Point mutations in a nanobody against a transglycosylase SLT domain-containing protein

Target, a transglycosylase SLT domain-containing protein from Betaproteobacteria (possibly a single domain of it): MQAASHYSIPAELLVAIVRQEGGQVGKVYPRSHGTYFGPYQISDKWLSTFAKWGYDAKVLTHNACANVYAGAYVLAYYKAREPNWQRAIARYNVGSLDTPDRVDAGTRYARKVIGHWWNIYTKWTASANGK

Starting nanobody, numbered sequentially rather than by an antibody scheme: QVQLQESGGGLVQAGGSLRLSCAASGRTDSIDFMGWFRQAPGTEREFVAAIDWDTGVTYYADSVKGRFTISIDKAKNTVYLQMNSLKPEDTAVYYCAAMVVSRGGRATLYWGQGTQVTVSS

This is the structural model for those sequences.
């Protein structure tokens, strides 16, 4: 919640991203193209950026609050550089949208995240019965 | 800040088609997504479909893929739900929703009043 407010990101969208990422506190995820840390699966490509805040790989892996702040920062970084949420969410996964393969992969990811996002309102609106 | 008015609901036989409309008014320049939910008696409200207002990218629940198509007419500030191959289990009140994300990052959903769709066998 505080991370979402700090970076002007919808809190429900951050929930949708972690649902799609499926990472856990204390877990490191080695992949062929890089290493990812914790619940929001923060890429090691961001380590130099987060080092300026004292967020090294250990902190990103083991500190849930730091991990959420890092995830919110990464999404906000891309939203500042993209005209809409769909493209920002796509870049959260693939980094760039400069090849057809990355556009395809990023779009598939964004569709899943945005689906999670809309589904958050199923239970909340039914409970509140807004109309 | 956004008001929504649904229309197009009604009674239709199984296998038939129906098109729902939802006209948006108010601060429509702030809309990020438009979508549809539905709710049958005794069930939870269910997501049906959504469309990105800017890019036109669409999102569908599995239960309606291939049968329903969501589209927009930005000049009329209107979203449509084309429902083909209707089944009795599609019977529900259909609600239009608009999602607006403020500069501060808060996502707000605005809701229509609902329109009844009844599919008879």
């Amino acid at each position: 919640m505080q991370a979402a407010s700090h970076y002007s990101i919808p809190a429900e969208l951050l929930v949708a991203i972690v649902r799609q990422e499926g990472g856990q506190v204390g877990k490191v995820y080695p992949r062929s193209h890089g290493t990812y840390f914790g619940p929001y699966q923060i890429s090691d490509k961001w380590l130099s950026t987060f080092a300026k805040w004292g967020y090294d790989a250990k902190v990103l892996t083991h500190n849930a609050c730091a991990n959420v702040y890092a995830g919110a920062y990464v999404l906000a970084y891309y939203k500042a550089r993209e005209p809409n949420w769909q493209r920002a969410i796509a870049r959260y996964n693939v980094g760039s949208l400069d090849t057809p393969d990355r556009v395809d992969a990023g779009t598939r990811y964004a569709r899943k995240v945005i689906g999670h996002w809309w589904n958050i309102y199923t239970k909340w609106t039914a409970s509140a019965n807004g109309k | 800040q956004v008001q929504l008015q649904e229309s197009g609901g009604g009674l239709v036989q199984a296998g038939g088609s129906l098109r729902l409309s939802c006209a948006a008014s108010g601060r429509t320049d702030s809309i990020d997504f438009m979508g549809w939910f539905r709710q049958a008696p005794g069930t939870e409200r269910e997501f049906v479909a959504a469309i990105d207002w800017d890019t036109g990218v669409t999102y569908y629940a599995d239960s309606v893929k291939g049968r329903f198509t969501i589209s927009i007419d930005k000049a009329k500030n209107t979203v449509y739900l084309q429902m083909n191959s209707l089944k009795p289990e599609d019977t529900a009140v259909y609600y239009c929703a608009a999602m607006v994300v403020s500069r501060g990052g808060r996502a707000t959903l605005y809701w229509g009043q609902g329109t009844q769709v009844t599919v008879s066998s």

All structures and mutational effects described here come from computation, not from experiment.

The first mutant, p.Phe33Met in CDR1 of the nanobody, is predicted to destabilize the complex severely. In the starting design, which serves as the parent, Phe33 rests against Ile114, Trp117 and Trp118 of the target. With methionine, the calculation finds no reliable binding arrangement. Both side chains are hydrophobic, so the likely difference is shape: a flat, rigid ring can fit against the tryptophans in a way that a flexible chain may not. Phe33 is retained.

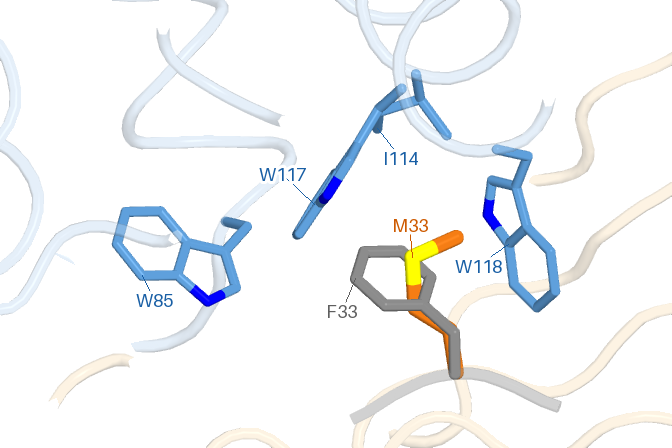
Mutation p.Phe33Met near target Trp85, Ile114, Trp117 and Trp118, with the old side chain in gray, the new one in orange and the target's residues in blue. Throughout, dashed lines are the polar contacts of just the one model drawn; the discussion ignores those that don't recur across predictions.

The CDR3 mutation p.Met99Pro is strongly disfavored by the calculation. The parent's Met99 lies against an aromatic patch on a target helix, made of Trp117, Trp118 and Tyr121, whereas the mutant cannot be placed on the target with confidence. Proline has little of methionine's reach, and it also restricts the backbone and removes an amide hydrogen. Lost packing, a distorted CDR3 or both could be responsible. The parent is unchanged.

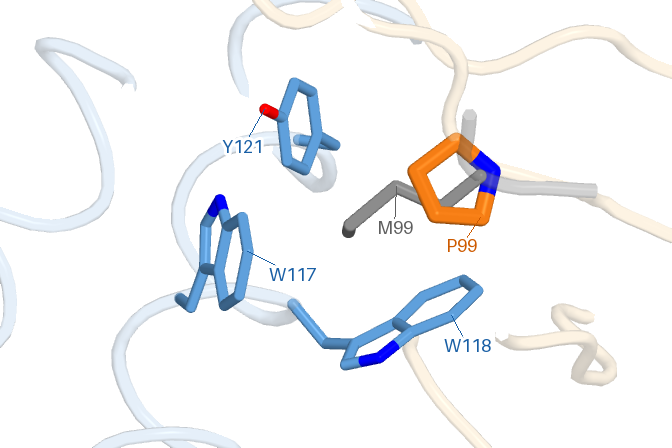
Mutation p.Met99Pro, overlaid on the parent's pose, with target Trp117, Trp118 and Tyr121.

With p.Gly35Arg in CDR1, the nanobody is expected to be a much weaker binder. Gly35 only grazes the target's Trp118, and the arginine mutant yields no trustworthy model of the complex. A faint contact need not mean spare room. The nanobody's Phe33, Phe37, Phe47, Ala50 and Met99 all gather around this tryptophan, and a long, charged side chain probably cannot fit among them. Glycine stays.

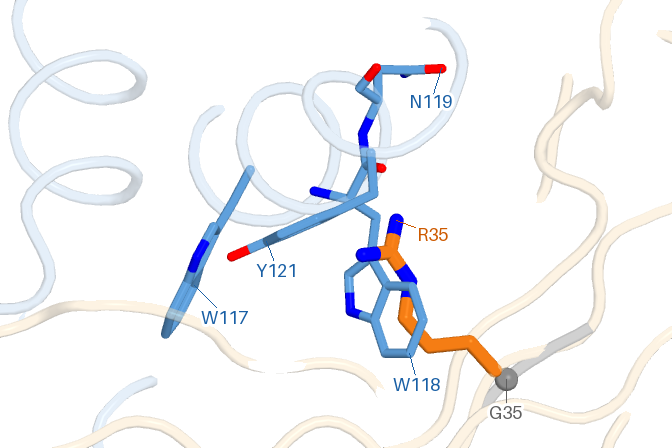
Mutation p.Gly35Arg, superimposed on the parent's pose, with target Trp117, Trp118, Asn119 and Tyr121.

In CDR2, p.Asp52Ser is predicted to stabilize the complex. Aspartate and serine both make only marginal contact with the target's Gln86, so the direct interaction explains little. The visible change is nearby, where the nanobody's Val57 now packs against target Thr107. Replacing a carboxylate with a smaller, neutral hydroxyl may let the loop settle closer, or lower the cost of shielding this position from water. This mutant becomes the parent.

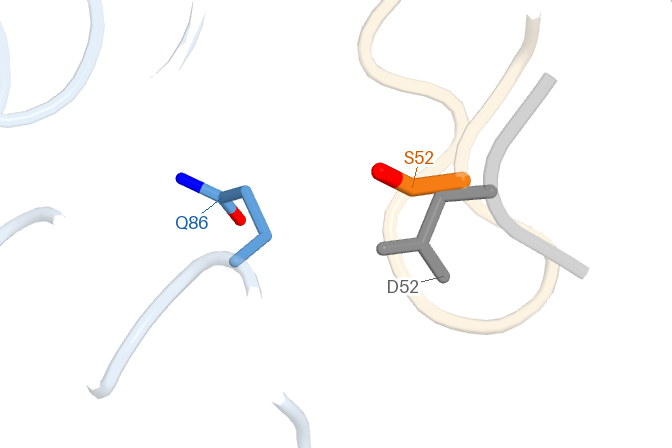
Mutation p.Asp52Ser beside target Gln86.

A large destabilization is predicted for p.Gly105Leu in CDR3. The parent's glycine skims a target loop at Ser8, Ile9 and Pro10. Leucine finds no persistent contact of its own, and the nanobody's Ala107 loses its hold on target Pro10. The added bulk seems to displace this part of CDR3, or the loop may need a backbone conformation that is easiest for glycine. The mutation is dropped.

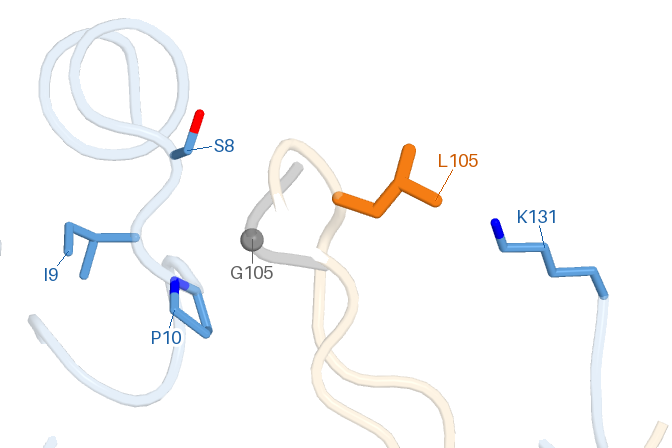
Mutation p.Gly105Leu near target Ser8, Ile9, Pro10 and Lys131.

The calculation is essentially indifferent to p.Thr55Ser in CDR2. Threonine forms a hydrogen bond to the target's Gln86, and serine forms it too. The hydroxyl they share appears to be the useful feature, while threonine's extra methyl group adds little. With no clear gain, the parent keeps Thr55.

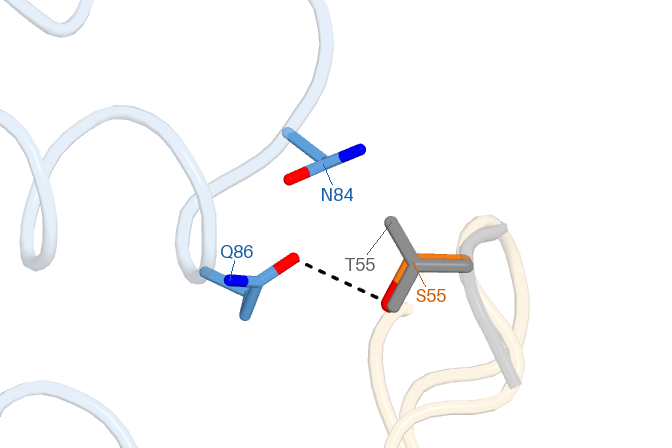
Mutation p.Thr55Ser with target Asn84 and Gln86.

The mutant p.Val101Asp is expected to be a far weaker binder. Val101, in CDR3, nestles against the target's Pro10, Trp85 and Trp117, and with aspartate the position of the nanobody on the target becomes uncertain. The two side chains are similar in size, but a carboxylate among these rings would give up water with no positive partner to compensate. That probably makes it a poor match for a compact, nonpolar site. Valine is kept.

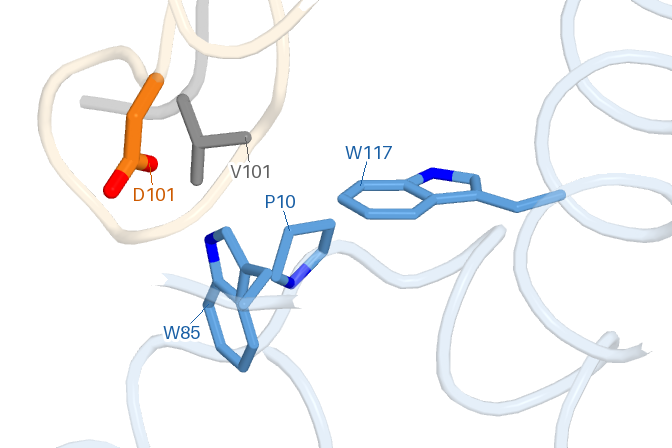
Mutation p.Val101Asp with target Pro10, Trp85 and Trp117.

Back in CDR3 at position 105, p.Gly105Ile is heavily disfavored by the calculation. Where glycine brushes target Ser8, Ile9 and Pro10, isoleucine brushes Ile9, Pro10 and Ala11, still without firm packing. The nanobody's Ala107 leaves Pro10 for target Tyr121, packing against it and forming a backbone hydrogen bond. Meanwhile, the nanobody's Phe37 loses Tyr121 and its Val57 loses target Thr107. Both leucine and isoleucine thus break the contact between Ala107 and Pro10, which suggests that a bulky side chain here pushes CDR3 out of place. Gly105 remains.

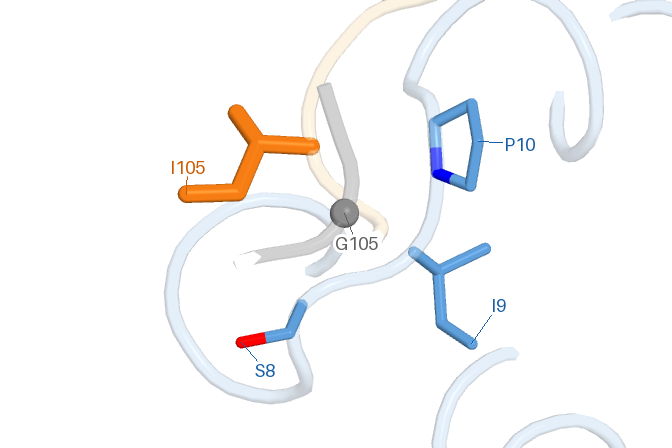
Mutation p.Gly105Ile beside target Ser8, Ile9 and Pro10.

Further along CDR3, p.Leu109Gly is predicted to destabilize the complex greatly. Leu109 packs against the ring of the target's Tyr121, while glycine offers that residue a backbone hydrogen bond instead. The nanobody also loses the packing of Phe37 on target Tyr121 and of Ala107 on target Pro10. The hydrogen bond apparently cannot replace the hydrophobic cover, and glycine may loosen the loop as well. The parent retains leucine.

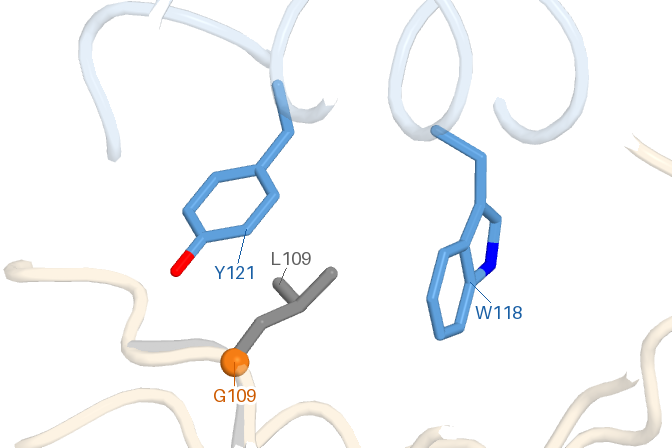
Mutation p.Leu109Gly with target Trp118 and Tyr121.

The calculation strongly disfavors p.Ala107Leu, also in CDR3. Alanine touches the target's Pro10, and leucine extends from there to Trp117 and Tyr121, while the nanobody's Leu109 picks up target Trp118. However, Phe37 and Met99 of the nanobody both lose their packing on Tyr121. The larger side chain seems to compete for a surface that is already well covered, so its new contacts come at the expense of established ones. Ala107 is left in place.

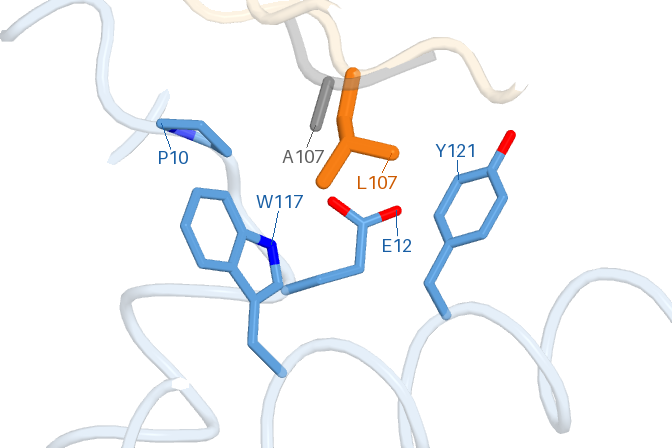
Mutation p.Ala107Leu with target Pro10, Glu12, Trp117 and Tyr121.

Introducing p.Tyr59Arg into CDR2 gives what is expected to be a much weaker binder. Tyr59 lies against the target's Arg111 and Ile114. Arginine still meets Arg111, but exchanges Ile114 for Gly115. Across the interface, the nanobody's Ala107 gains packing and a backbone hydrogen bond with target Tyr121, and its Leu109 reaches target Trp118, while its Phe37 and Met99 lose Tyr121. A long, positive side chain next to the target's own arginine plausibly shifts the whole nanobody. The mutation is not carried forward.

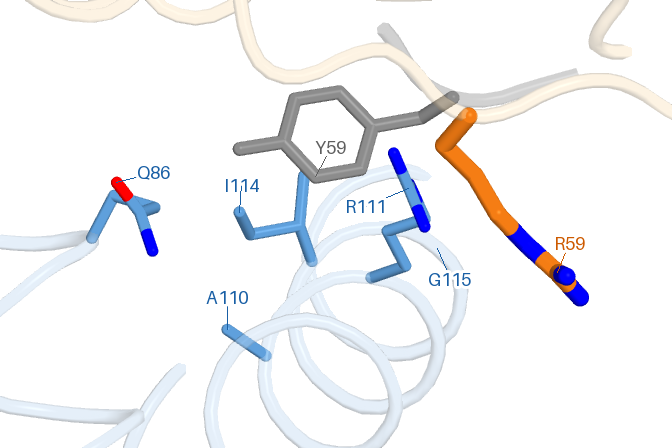
Mutation p.Tyr59Arg with target Gln86, Ala110, Arg111, Ile114 and Gly115.

For the CDR3 mutant p.Val101Met, the prediction is a severely destabilized complex. Valine's packing against target Pro10, Trp85 and Trp117 gives way to a model with no dependable binding orientation. Methionine is nonpolar, but it is longer than valine and unbranched. Taken with the aspartate mutant, this suggests that the site needs both hydrophobic character and a short, compact shape. Val101 again stays.

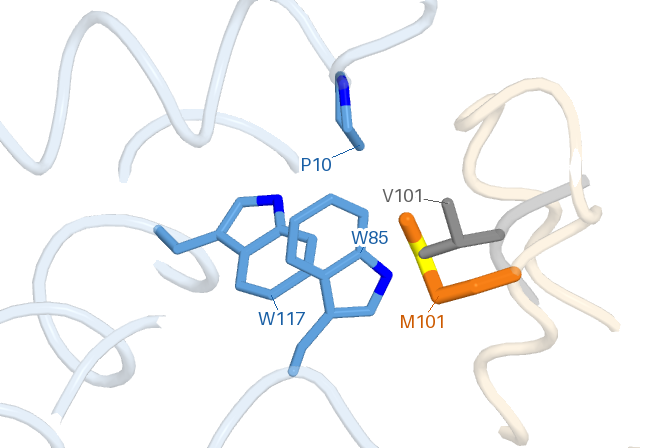
Mutation p.Val101Met with target Pro10, Trp85 and Trp117.

The CDR2 mutation p.Val57Leu is predicted to leave the stability of the complex about the same. Leucine preserves valine's packing against target Thr107 and Arg111 and also reaches Gln86. A distant salt bridge appears between the nanobody's framework Glu44 and target Lys123. The contacts do not explain why these additions bring no net benefit, but the position evidently tolerates a slightly larger aliphatic side chain. The parent keeps valine.

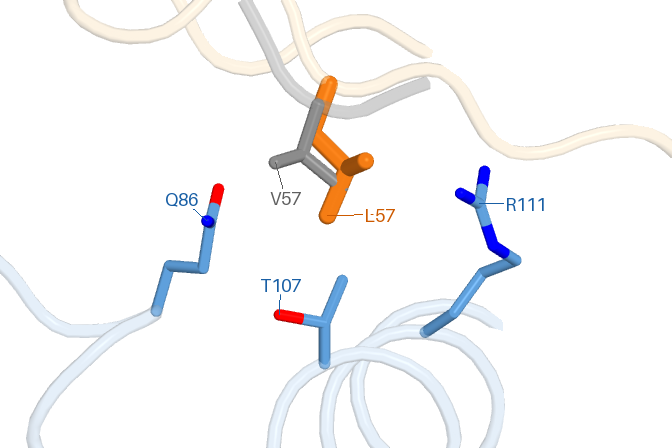
Mutation p.Val57Leu with target Gln86, Thr107 and Arg111.

Returning to CDR2 position 59, p.Tyr59Ser is expected to make a stronger binder. Serine maintains the tyrosine's contacts with target Arg111 and Ile114, and adds hydrogen bonds to the backbone of Arg111 and Gly115. Elsewhere, the nanobody's Ser52 now packs against target Gln86, and its framework Arg45 against target Trp124. A short side chain with a hydroxyl probably lets the nanobody approach this helix more closely than either tyrosine or arginine does. The mutant, which also carries Ser52, becomes the parent.

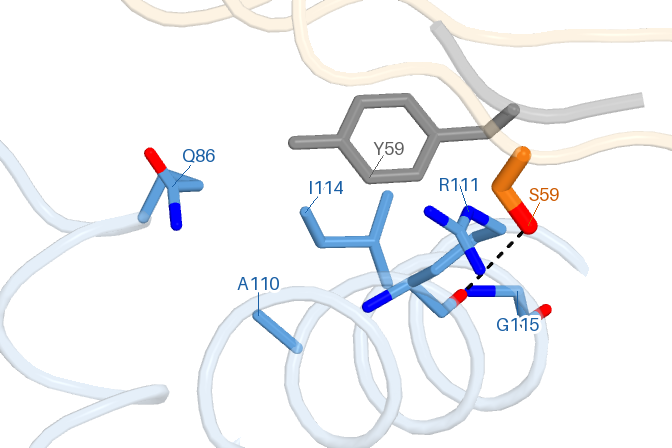
Mutation p.Tyr59Ser with target Gln86, Ala110, Arg111, Ile114 and Gly115.

In CDR3, p.Gly104Ser is neither favored nor disfavored by the calculation. Glycine makes a glancing contact with the target's Ser8, and serine touches Ser8 and Ile9 just as lightly. This position appears to lie at the rim of the interface, where a small polar side chain fits but contributes little. The parent keeps Gly104.

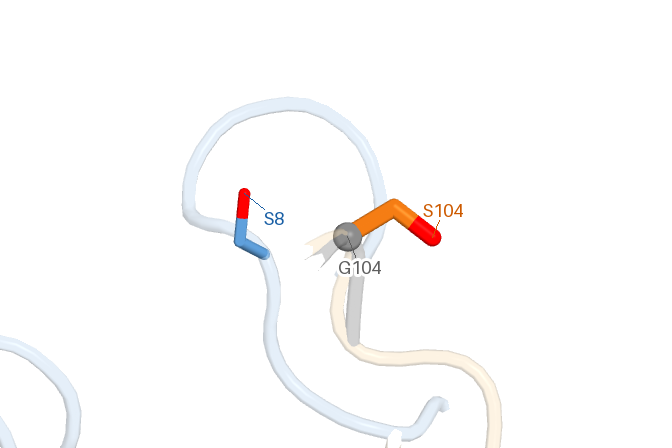
Mutation p.Gly104Ser near target Ser8.

The best design overall is the double mutant p.Asp52Ser/p.Tyr59Ser. It is predicted to form a much more stable complex than the starting nanobody, and its interface is modelled with confidence.

Final nanobody: QVQLQESGGGLVQAGGSLRLSCAASGRTDSIDFMGWFRQAPGTEREFVAAISWDTGVTSYADSVKGRFTISIDKAKNTVYLQMNSLKPEDTAVYYCAAMVVSRGGRATLYWGQGTQVTVSS

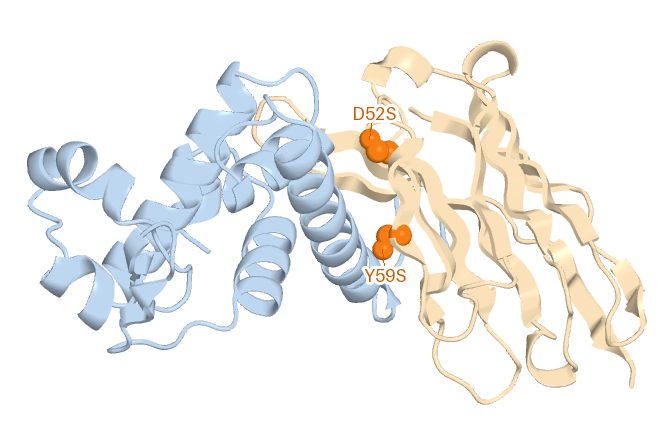
The final complex, with the target in pale blue, the nanobody in pale orange and the side chains introduced by p.Asp52Ser/p.Tyr59Ser as orange spheres.

Against this target, the predictions favor close, nonpolar packing around its helical residues Ile114, Trp117, Trp118 and Tyr121, together with Trp85 and Pro10. On the nanobody, that means an aromatic ring at 33, a long hydrophobic side chain at 99, a compact hydrophobic one at 101 and leucine at 109. Glycine at 35 and 105 and alanine at 107 appear to leave the room this packing needs. The nanobody's framework extends the surface, with Phe37 and Phe47 on target Trp118, Arg45 and Trp111 on target Trp124, and Glu44 paired with target Lys123, although none of these positions is tested by mutation.

Along the target's more polar side, the predictions favor small, neutral hydroxyl side chains in CDR2: serine at 52 beside target Gln86, threonine or serine at 55 to hydrogen-bond with it, and serine at 59 to reach the backbone of target Arg111 and Gly115. Nanobody position 57 accepts valine or leucine, and 104 accepts glycine or serine. The calculations argue against charge in the aromatic patch, a long positive side chain beside target Arg111, proline at nanobody position 99 and extra bulk where the fit is already close. New contacts appear to be a poor trade when they cost the nanobody its existing packing on target Tyr121 or Pro10.